The target was small ribosomal subunit protein uS17, or possibly one domain of it: MAIGLNVTEPEVSCADTNCPFHGSLSVRGQTLEGTVASTDMDKTVIVEREYDVRVPKYDRLMKRRSRIPAHAPPCVDLAEGDTVRIAETRPLSKTKSHVVVEQIDTGGAE

The starting design was a 76-residue minibinder: SEELFAQIIDLNEQMDRNYARIKEIAARIDALKASDDADSPETKAEIAELERQQDEYLAQQDRLERQNDEAVAALQ

A model of the two together, with the target as the first chain:
């Protein structure tokens, strides 16, 4: 287990001090899976989560989503549509408290 | 900007709390439907009230998701 998580370690290294693998950033054990919705910002990606809400009145599952910013270490190659895992960390700033720890699958690749 | 990022974080915290309430209500409805009293007027009334509350939280979730989308769009 790398960095205390069951994730695949990146193939390349980086100099980012906020990298959980190659820098000094500590991560918590809780992780979320999501899809990269935006890579337009420097060292930050927007990750979209989707989850099911069961509604007994309608006897169905309804899909809900949210978008959350995460630090993107350069050693993890990310593109819009990719499936990723993010972990909670101590706040990197008042506005960012998650980091990408794994690229699980490439978007659009079937 | 820092303000939009802080807003997005706050919106996600609100959505998480709201989602937890929606899940709790669904679990309570399941328990009432599985009880020996499921057909009593009192139990049916409690289920109807819980369904109403869940609809309110679902509507709030829709609003929060819209605000989340708008804040993310403003970053780009």
């Amino acid at each position: 287990m790398a960095i205390g998580l069951n994730v695949t370690e990146p193939e390349v290294s980086c100099a980012d001090t906020n990298c959980p693998f190659h820098g000094s950033l500590s991560v918590r054990g809780q992780t979320l899976e999501g899809t990269v919705a935006s890579t337009d910002m420097d060292k930050t990606v927007i990750v979209e989560r989707e989850y099911d809400v069961r509604v007994p009145k309608y006897d169905r599952l309804m899909k809900r989503r949210s978008r959350i910013p995460a630090h993107a270490p350069p050693c993890v190659d990310l593109a819009e549509g990719d499936t990723v895992r993010i972990a909670e960390t101590r706040p990197l700033s008042k506005t960012k408290s998650h980091v990408v720890v794994e690229q699980i699958d490439t978007g659009g690749a079937e | 900007s820092e303000e939009l990022f802080a807003q997005i974080i706050d919106l996600n915290e609100q959505m998480d709390r709201n989602y937890a309430r929606i899940k709790e209500i669904a679990a309570r409805i399941d328990a009432l439907k599985a009880s020996d009293d499921a057909d009593s007027p009192e139990t049916k009334a409690e289920i109807a009230e819980l369904e109403r509350q869940q609809d309110e939280y679902l509507a709030q979730q829709d609003r929060l998701e819209r605000q989340n989308d708008e804040a993310v769009a403003a970053l780009q």

The binder laid two helices across the target's strands and adjoining loops. At one end, its F5 and L75 met a patch around target M41 and P69, beside the loop carrying T95. In the middle, its acidic side chains paired with target R49, R64 and R67. At the other end, both helices reached the target stretch from V53 to K57. All structures, and every gain, loss or tie in binding reported here, were computed rather than measured.

In trial 1, the swaps E2M, I8E and L75V were together expected to weaken binding. Binder position 2 let go of target T95, position 8 lost its faint contacts, and V75 still rested on target M41. Binder N12, though unchanged, lost its hydrogen bonds to target S66 and the R67 backbone, suggesting a disturbance that spread beyond the swaps.

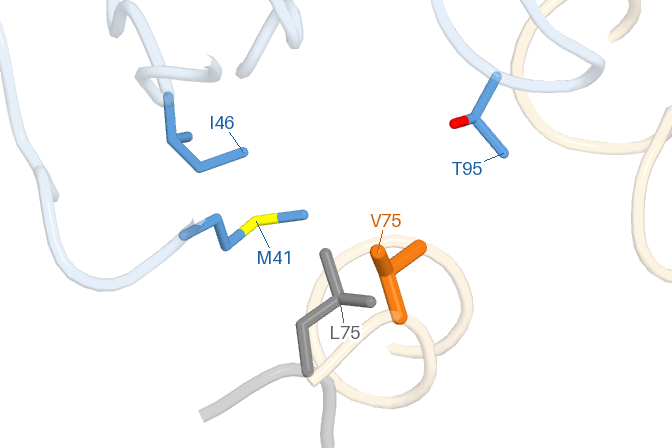
L75V with target M41, I46 and T95; close-ups show the old side chain in gray, the new one in orange and target residues in blue. These views use one predicted model apiece and draw its polar contacts as dashes; the text follows the consensus of the predictions, so the two can differ.

Predicted affinity after I9L and I29L, in trial 2, was reduced. The binder's isoleucines had packed against target T95 and P56, respectively, whereas the leucines only grazed the surface. The two amino acids are equal in size but branch differently, so shape may have mattered at either position.

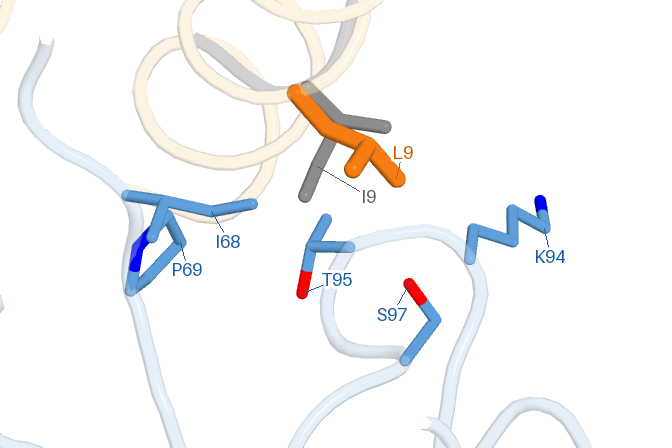
I9L with target I68, P69, K94, T95 and S97.

With Q7R and M15I, in trial 3, modelled binding was essentially unaffected. Binder position 7 had no lasting target contact in either form. Position 15 moved from target S66 to the ring of Y51, perhaps trading one contact for another of similar worth, and binder E65 gained a hydrogen bond to that tyrosine. The starting design remained the current lead.

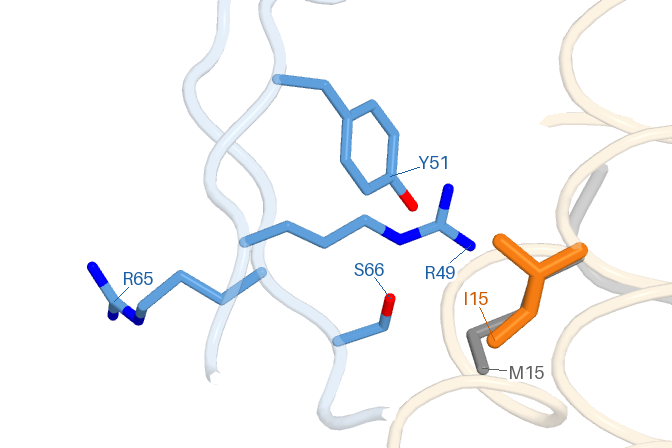
M15I with target R49, Y51, R65 and S66.

Carrying F5M and E65Y, the binder of trial 4 was predicted to bind far less readily. Its F5 had lain against target M41, T44, P69 and T95, while its E65 had packed on target R64 and hydrogen-bonded to the R65 backbone. Placing a bulky ring where an acid had faced arginines may have been costly, but the variant could not be positioned reliably.

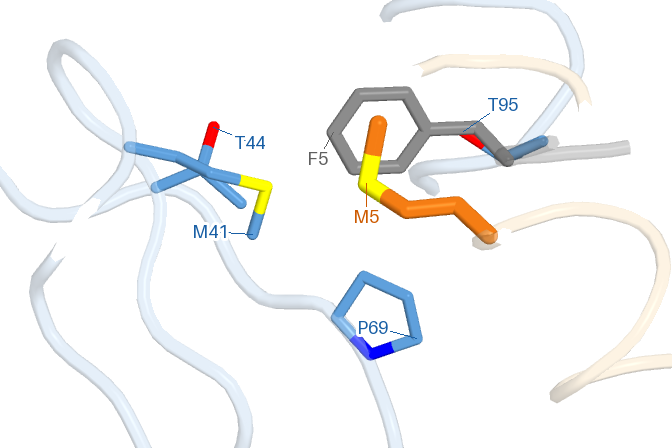
F5M with target M41, T44, P69 and T95.

In the F5Q, A26L and L75V variant of trial 5, computed recognition of the target was poorer than in the current lead. Both binder residues that had covered target M41 changed, one becoming polar and the other shorter, and the alanine against target P56 grew larger. With no dependable model of the complex, the cause stayed open.

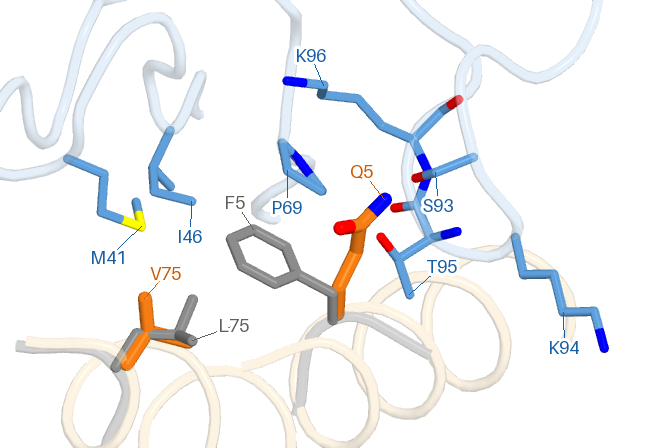
F5Q and L75V, overlaid on the earlier design's pose, with target M41, I46, P69 and S93 to K96.

In trial 6, I9N and K33R were expected to improve binding. Binder N9 exchanged packing on target T95 for a hydrogen bond to S97, a natural partner for a small amide. Where binder K33 had only brushed target P56, R33 packed against it and hydrogen-bonded to its backbone. Either gain could have helped, and both swaps entered the current lead.

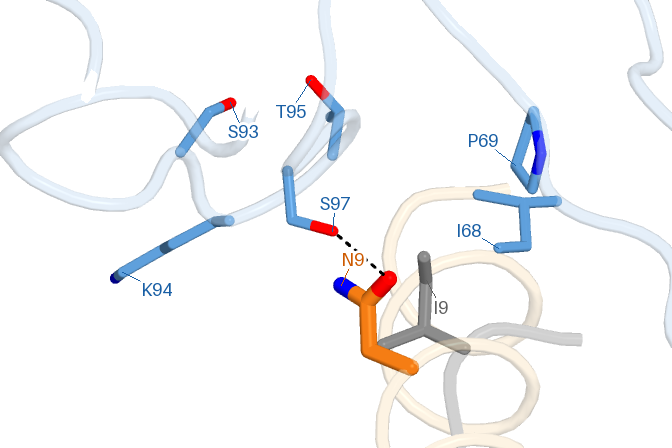
I9N with target I68, P69, S93, K94, T95 and S97.

Predicted affinity after L58A and L75V, in trial 7, was sharply reduced. The binder's leucines had covered target V55 and M41, near opposite ends of the site. Shortening both probably removed useful hydrophobic contact, although the variant's placement was too uncertain to confirm this.

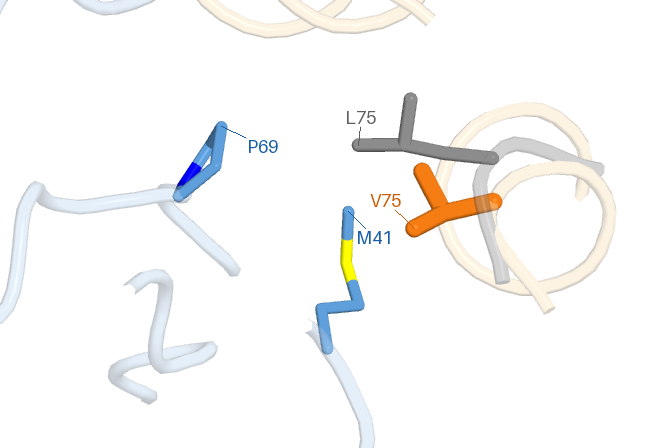
L75V, overlaid on the earlier design's pose, with target M41 and P69.

With F5M, N9F and Q67E, in trial 8, modelled binding suffered greatly. Binder M5 kept target P69 and T95 and touched M41 instead of K96, while binder position 67 stayed off the interface. F9 packed on target T95 but gave up the hydrogen bond to S97, which a phenyl ring cannot make. That loss was a plausible, though not isolated, cause.

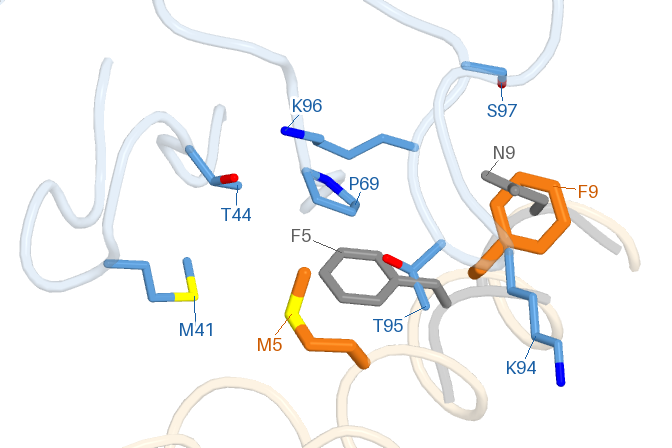
F5M and N9F with target M41, T44, P69 and K94 to S97.

Bearing D69E and L75M, the binder of trial 9 was predicted to bind less readily. Its M75 still lay against target M41, but the salt bridge from its D69 to target R67 dwindled to a glancing contact. Glutamate preserves the charge while adding a carbon, which may have carried the acid out of position.

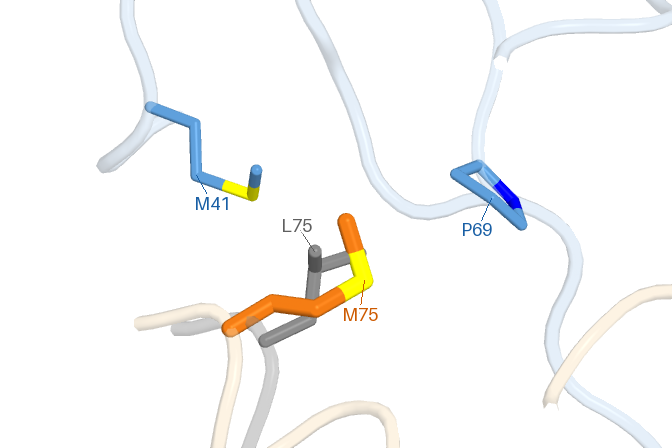
L75M with target M41 and P69.

In the E51R and D62Q variant of trial 10, computed recognition was far poorer than in the current lead. Binder E51 had rested on target K57, and binder D62 had formed a salt bridge with target R64. Reversing one charge and removing another would suit these basic partners poorly, though no trustworthy pose emerged to show it.

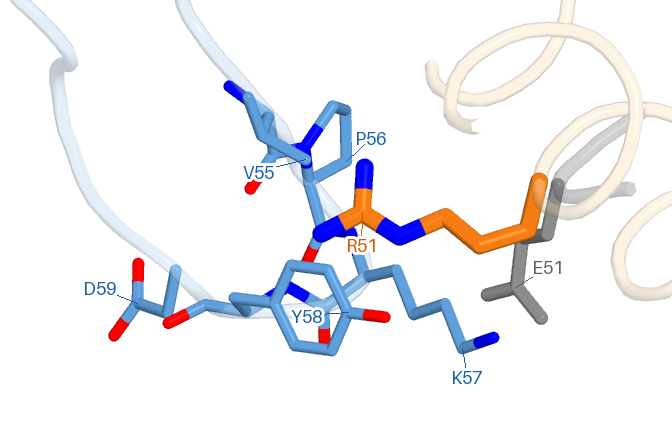
E51R, overlaid on the earlier design's pose, with target V55, P56, K57, Y58 and D59.

In trial 11, E2D, F5W and E51R were expected to weaken binding severely. Binder E2 had touched target K94, and binder F5 had fitted against target P69, T95 and K96. A shorter acid, a larger ring or the positive charge near target K57 could each have been responsible; the predicted complex was too uncertain to separate them.

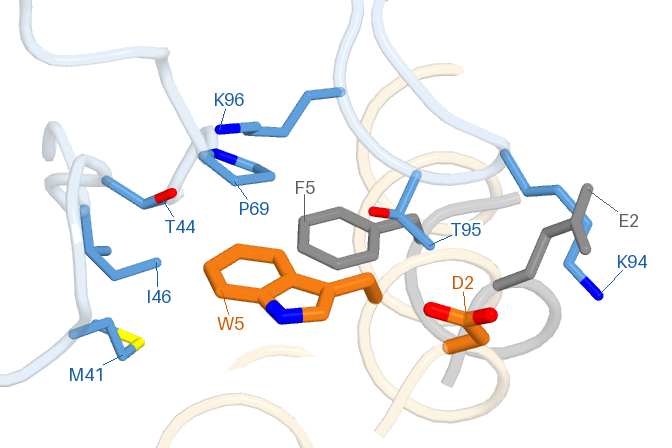
F5W and E2D with target M41, T44, I46, P69, K94, T95 and K96.

Predicted affinity after Y19H and Q61G, in trial 12, was improved. Binder H19 kept the packing on target Y51 and the hydrogen bond to the D52 backbone, but left V53. Binder position 61 lost its hydrogen bond to target Y51, and binder R33 slipped off target P56. In return, binder M15 and the L58 backbone engaged target R64, and binder E65 hydrogen-bonded to the target's R65 backbone. The smaller residues may have let the helices settle differently around R64. This variant became the current lead.

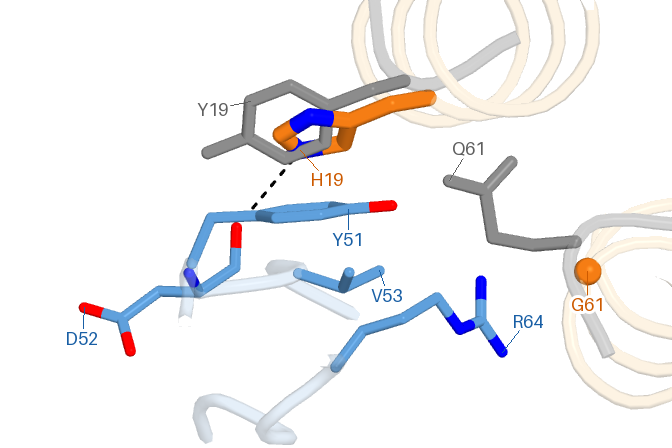
Y19H and Q61G with target Y51, D52, V53 and R64.

With M15I, I22L and Q54H, in trial 13, modelled binding improved. Binder I15 left target R64 and S66 for Y51, and binder L22 packed on target V53 as the isoleucine had. Binder Q54 had merely skimmed the target, but H54 packed on P56 and hydrogen-bonded to the backbone of target R54. Binder R33 regained its backbone bond to target P56, albeit near the like charge of R54. Since M15I had appeared in a neutral trial, the histidine seemed the likeliest contributor. All three swaps joined the current lead.

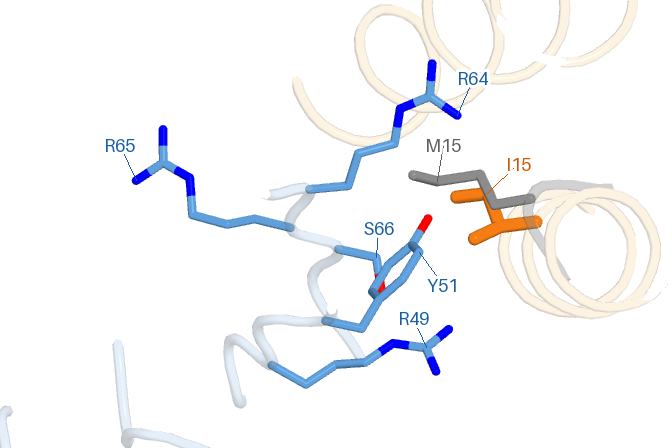
M15I with target R49, Y51, R64, R65 and S66.

Given E2P, F5M and Q60I, the binder of trial 14 was predicted to bind about as before. Its positions 2 and 60 made little or no target contact in either form. Its M5 held target P69 and T95 but lost M41, while its A6 gained contact with target K94, possibly in compensation. The current lead stood.

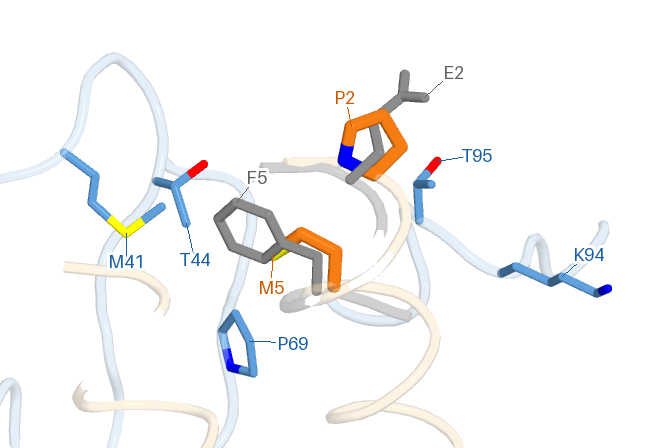
F5M and E2P with target M41, T44, P69, K94 and T95.

In the H54K and E65V variant of trial 15, computed recognition was far poorer than in the current lead. Binder K54 still packed on target P56 but lost the hydrogen bond to the target's R54 backbone, and binder L22 and I29 came away from target V53 and P56. Binder position 65 made only faint contact before and after. Both swaps made the binder more positive opposite a basic surface, which may have compounded the loosening.

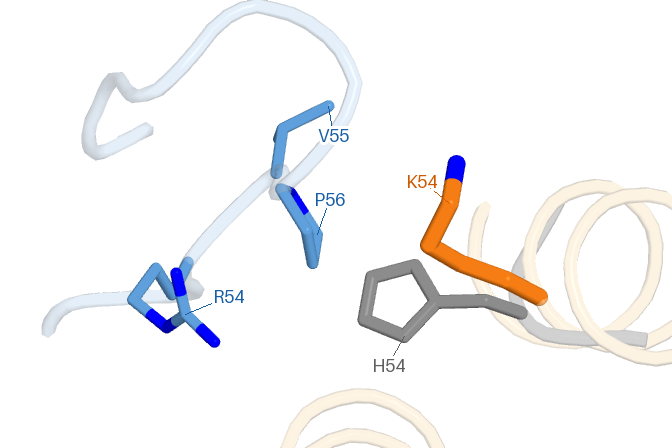
H54K with target R54, V55 and P56.

In trial 16, F5M and E13R were expected to leave binding roughly as it was. Binder position 13 stayed clear of the target. Again, binder M5 retained target P69 and T95 without M41, and binder A6 met target K94. Methionine thus appeared tolerable in this background, hinting that its companion swaps had mattered in trials 4 and 8.

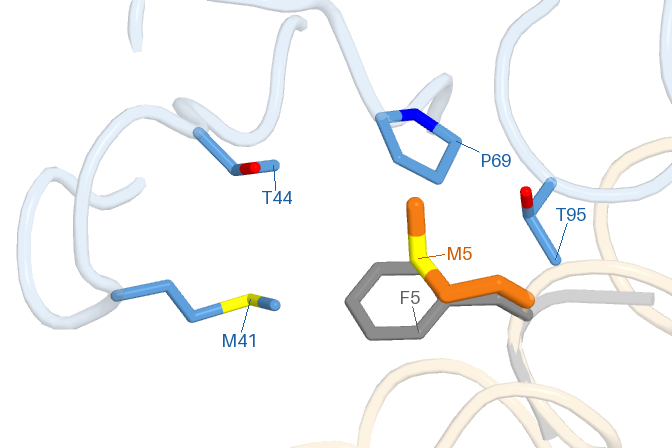
F5M with target M41, T44, P69 and T95.

The best design overall came from trial 13 and combined I9N, M15I, Y19H, I22L, K33R, Q54H and Q61G. It had a confidently modelled interface and was predicted to bind far better than the starting design.

Its sequence was: SEELFAQINDLNEQIDRNHARLKEIAARIDALRASDDADSPETKAEIAELERQHDEYLAQGDRLERQNDEAVAALQ

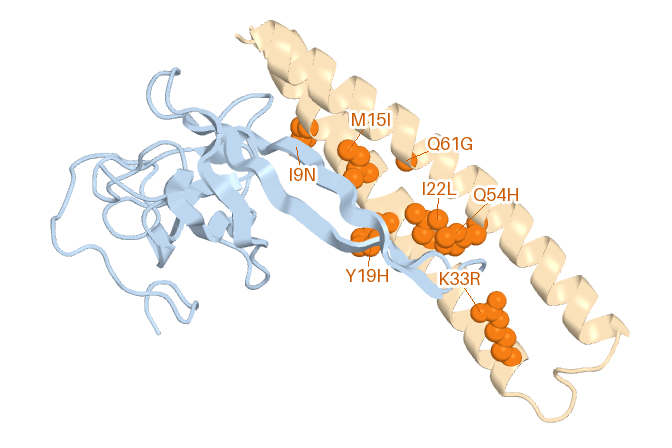
The final complex, with the target in pale blue, the binder in pale orange and side chains that differ from the start as orange spheres.

For this target, the predictions favored hydrophobic contacts at both ends of the site: phenylalanine or methionine at binder position 5 against target P69 and T95, and binder L75, L58, L22 and I29 against target M41, V55, V53 and P56, respectively. Between and around these, binder D16, D30, D55, D62 and D69 supplied acids for target R49, R54, K57, R64 and R67.

They also favored compact hydrogen-bonding side chains: binder N9 for target S97, and binder N12, H19 and H54 for the target backbone at R67, D52 and R54. Binder R33 reached the backbone of target P56, and glycine was accommodated at binder position 61. Because swaps always came in groups, each preference remained an inference. The changes to avoid, by these predictions, were shortening the contacting leucines, putting a large hydrophobe at binder position 9, altering the acids that faced basic target residues, and introducing positive charge at binder positions 51 and 54.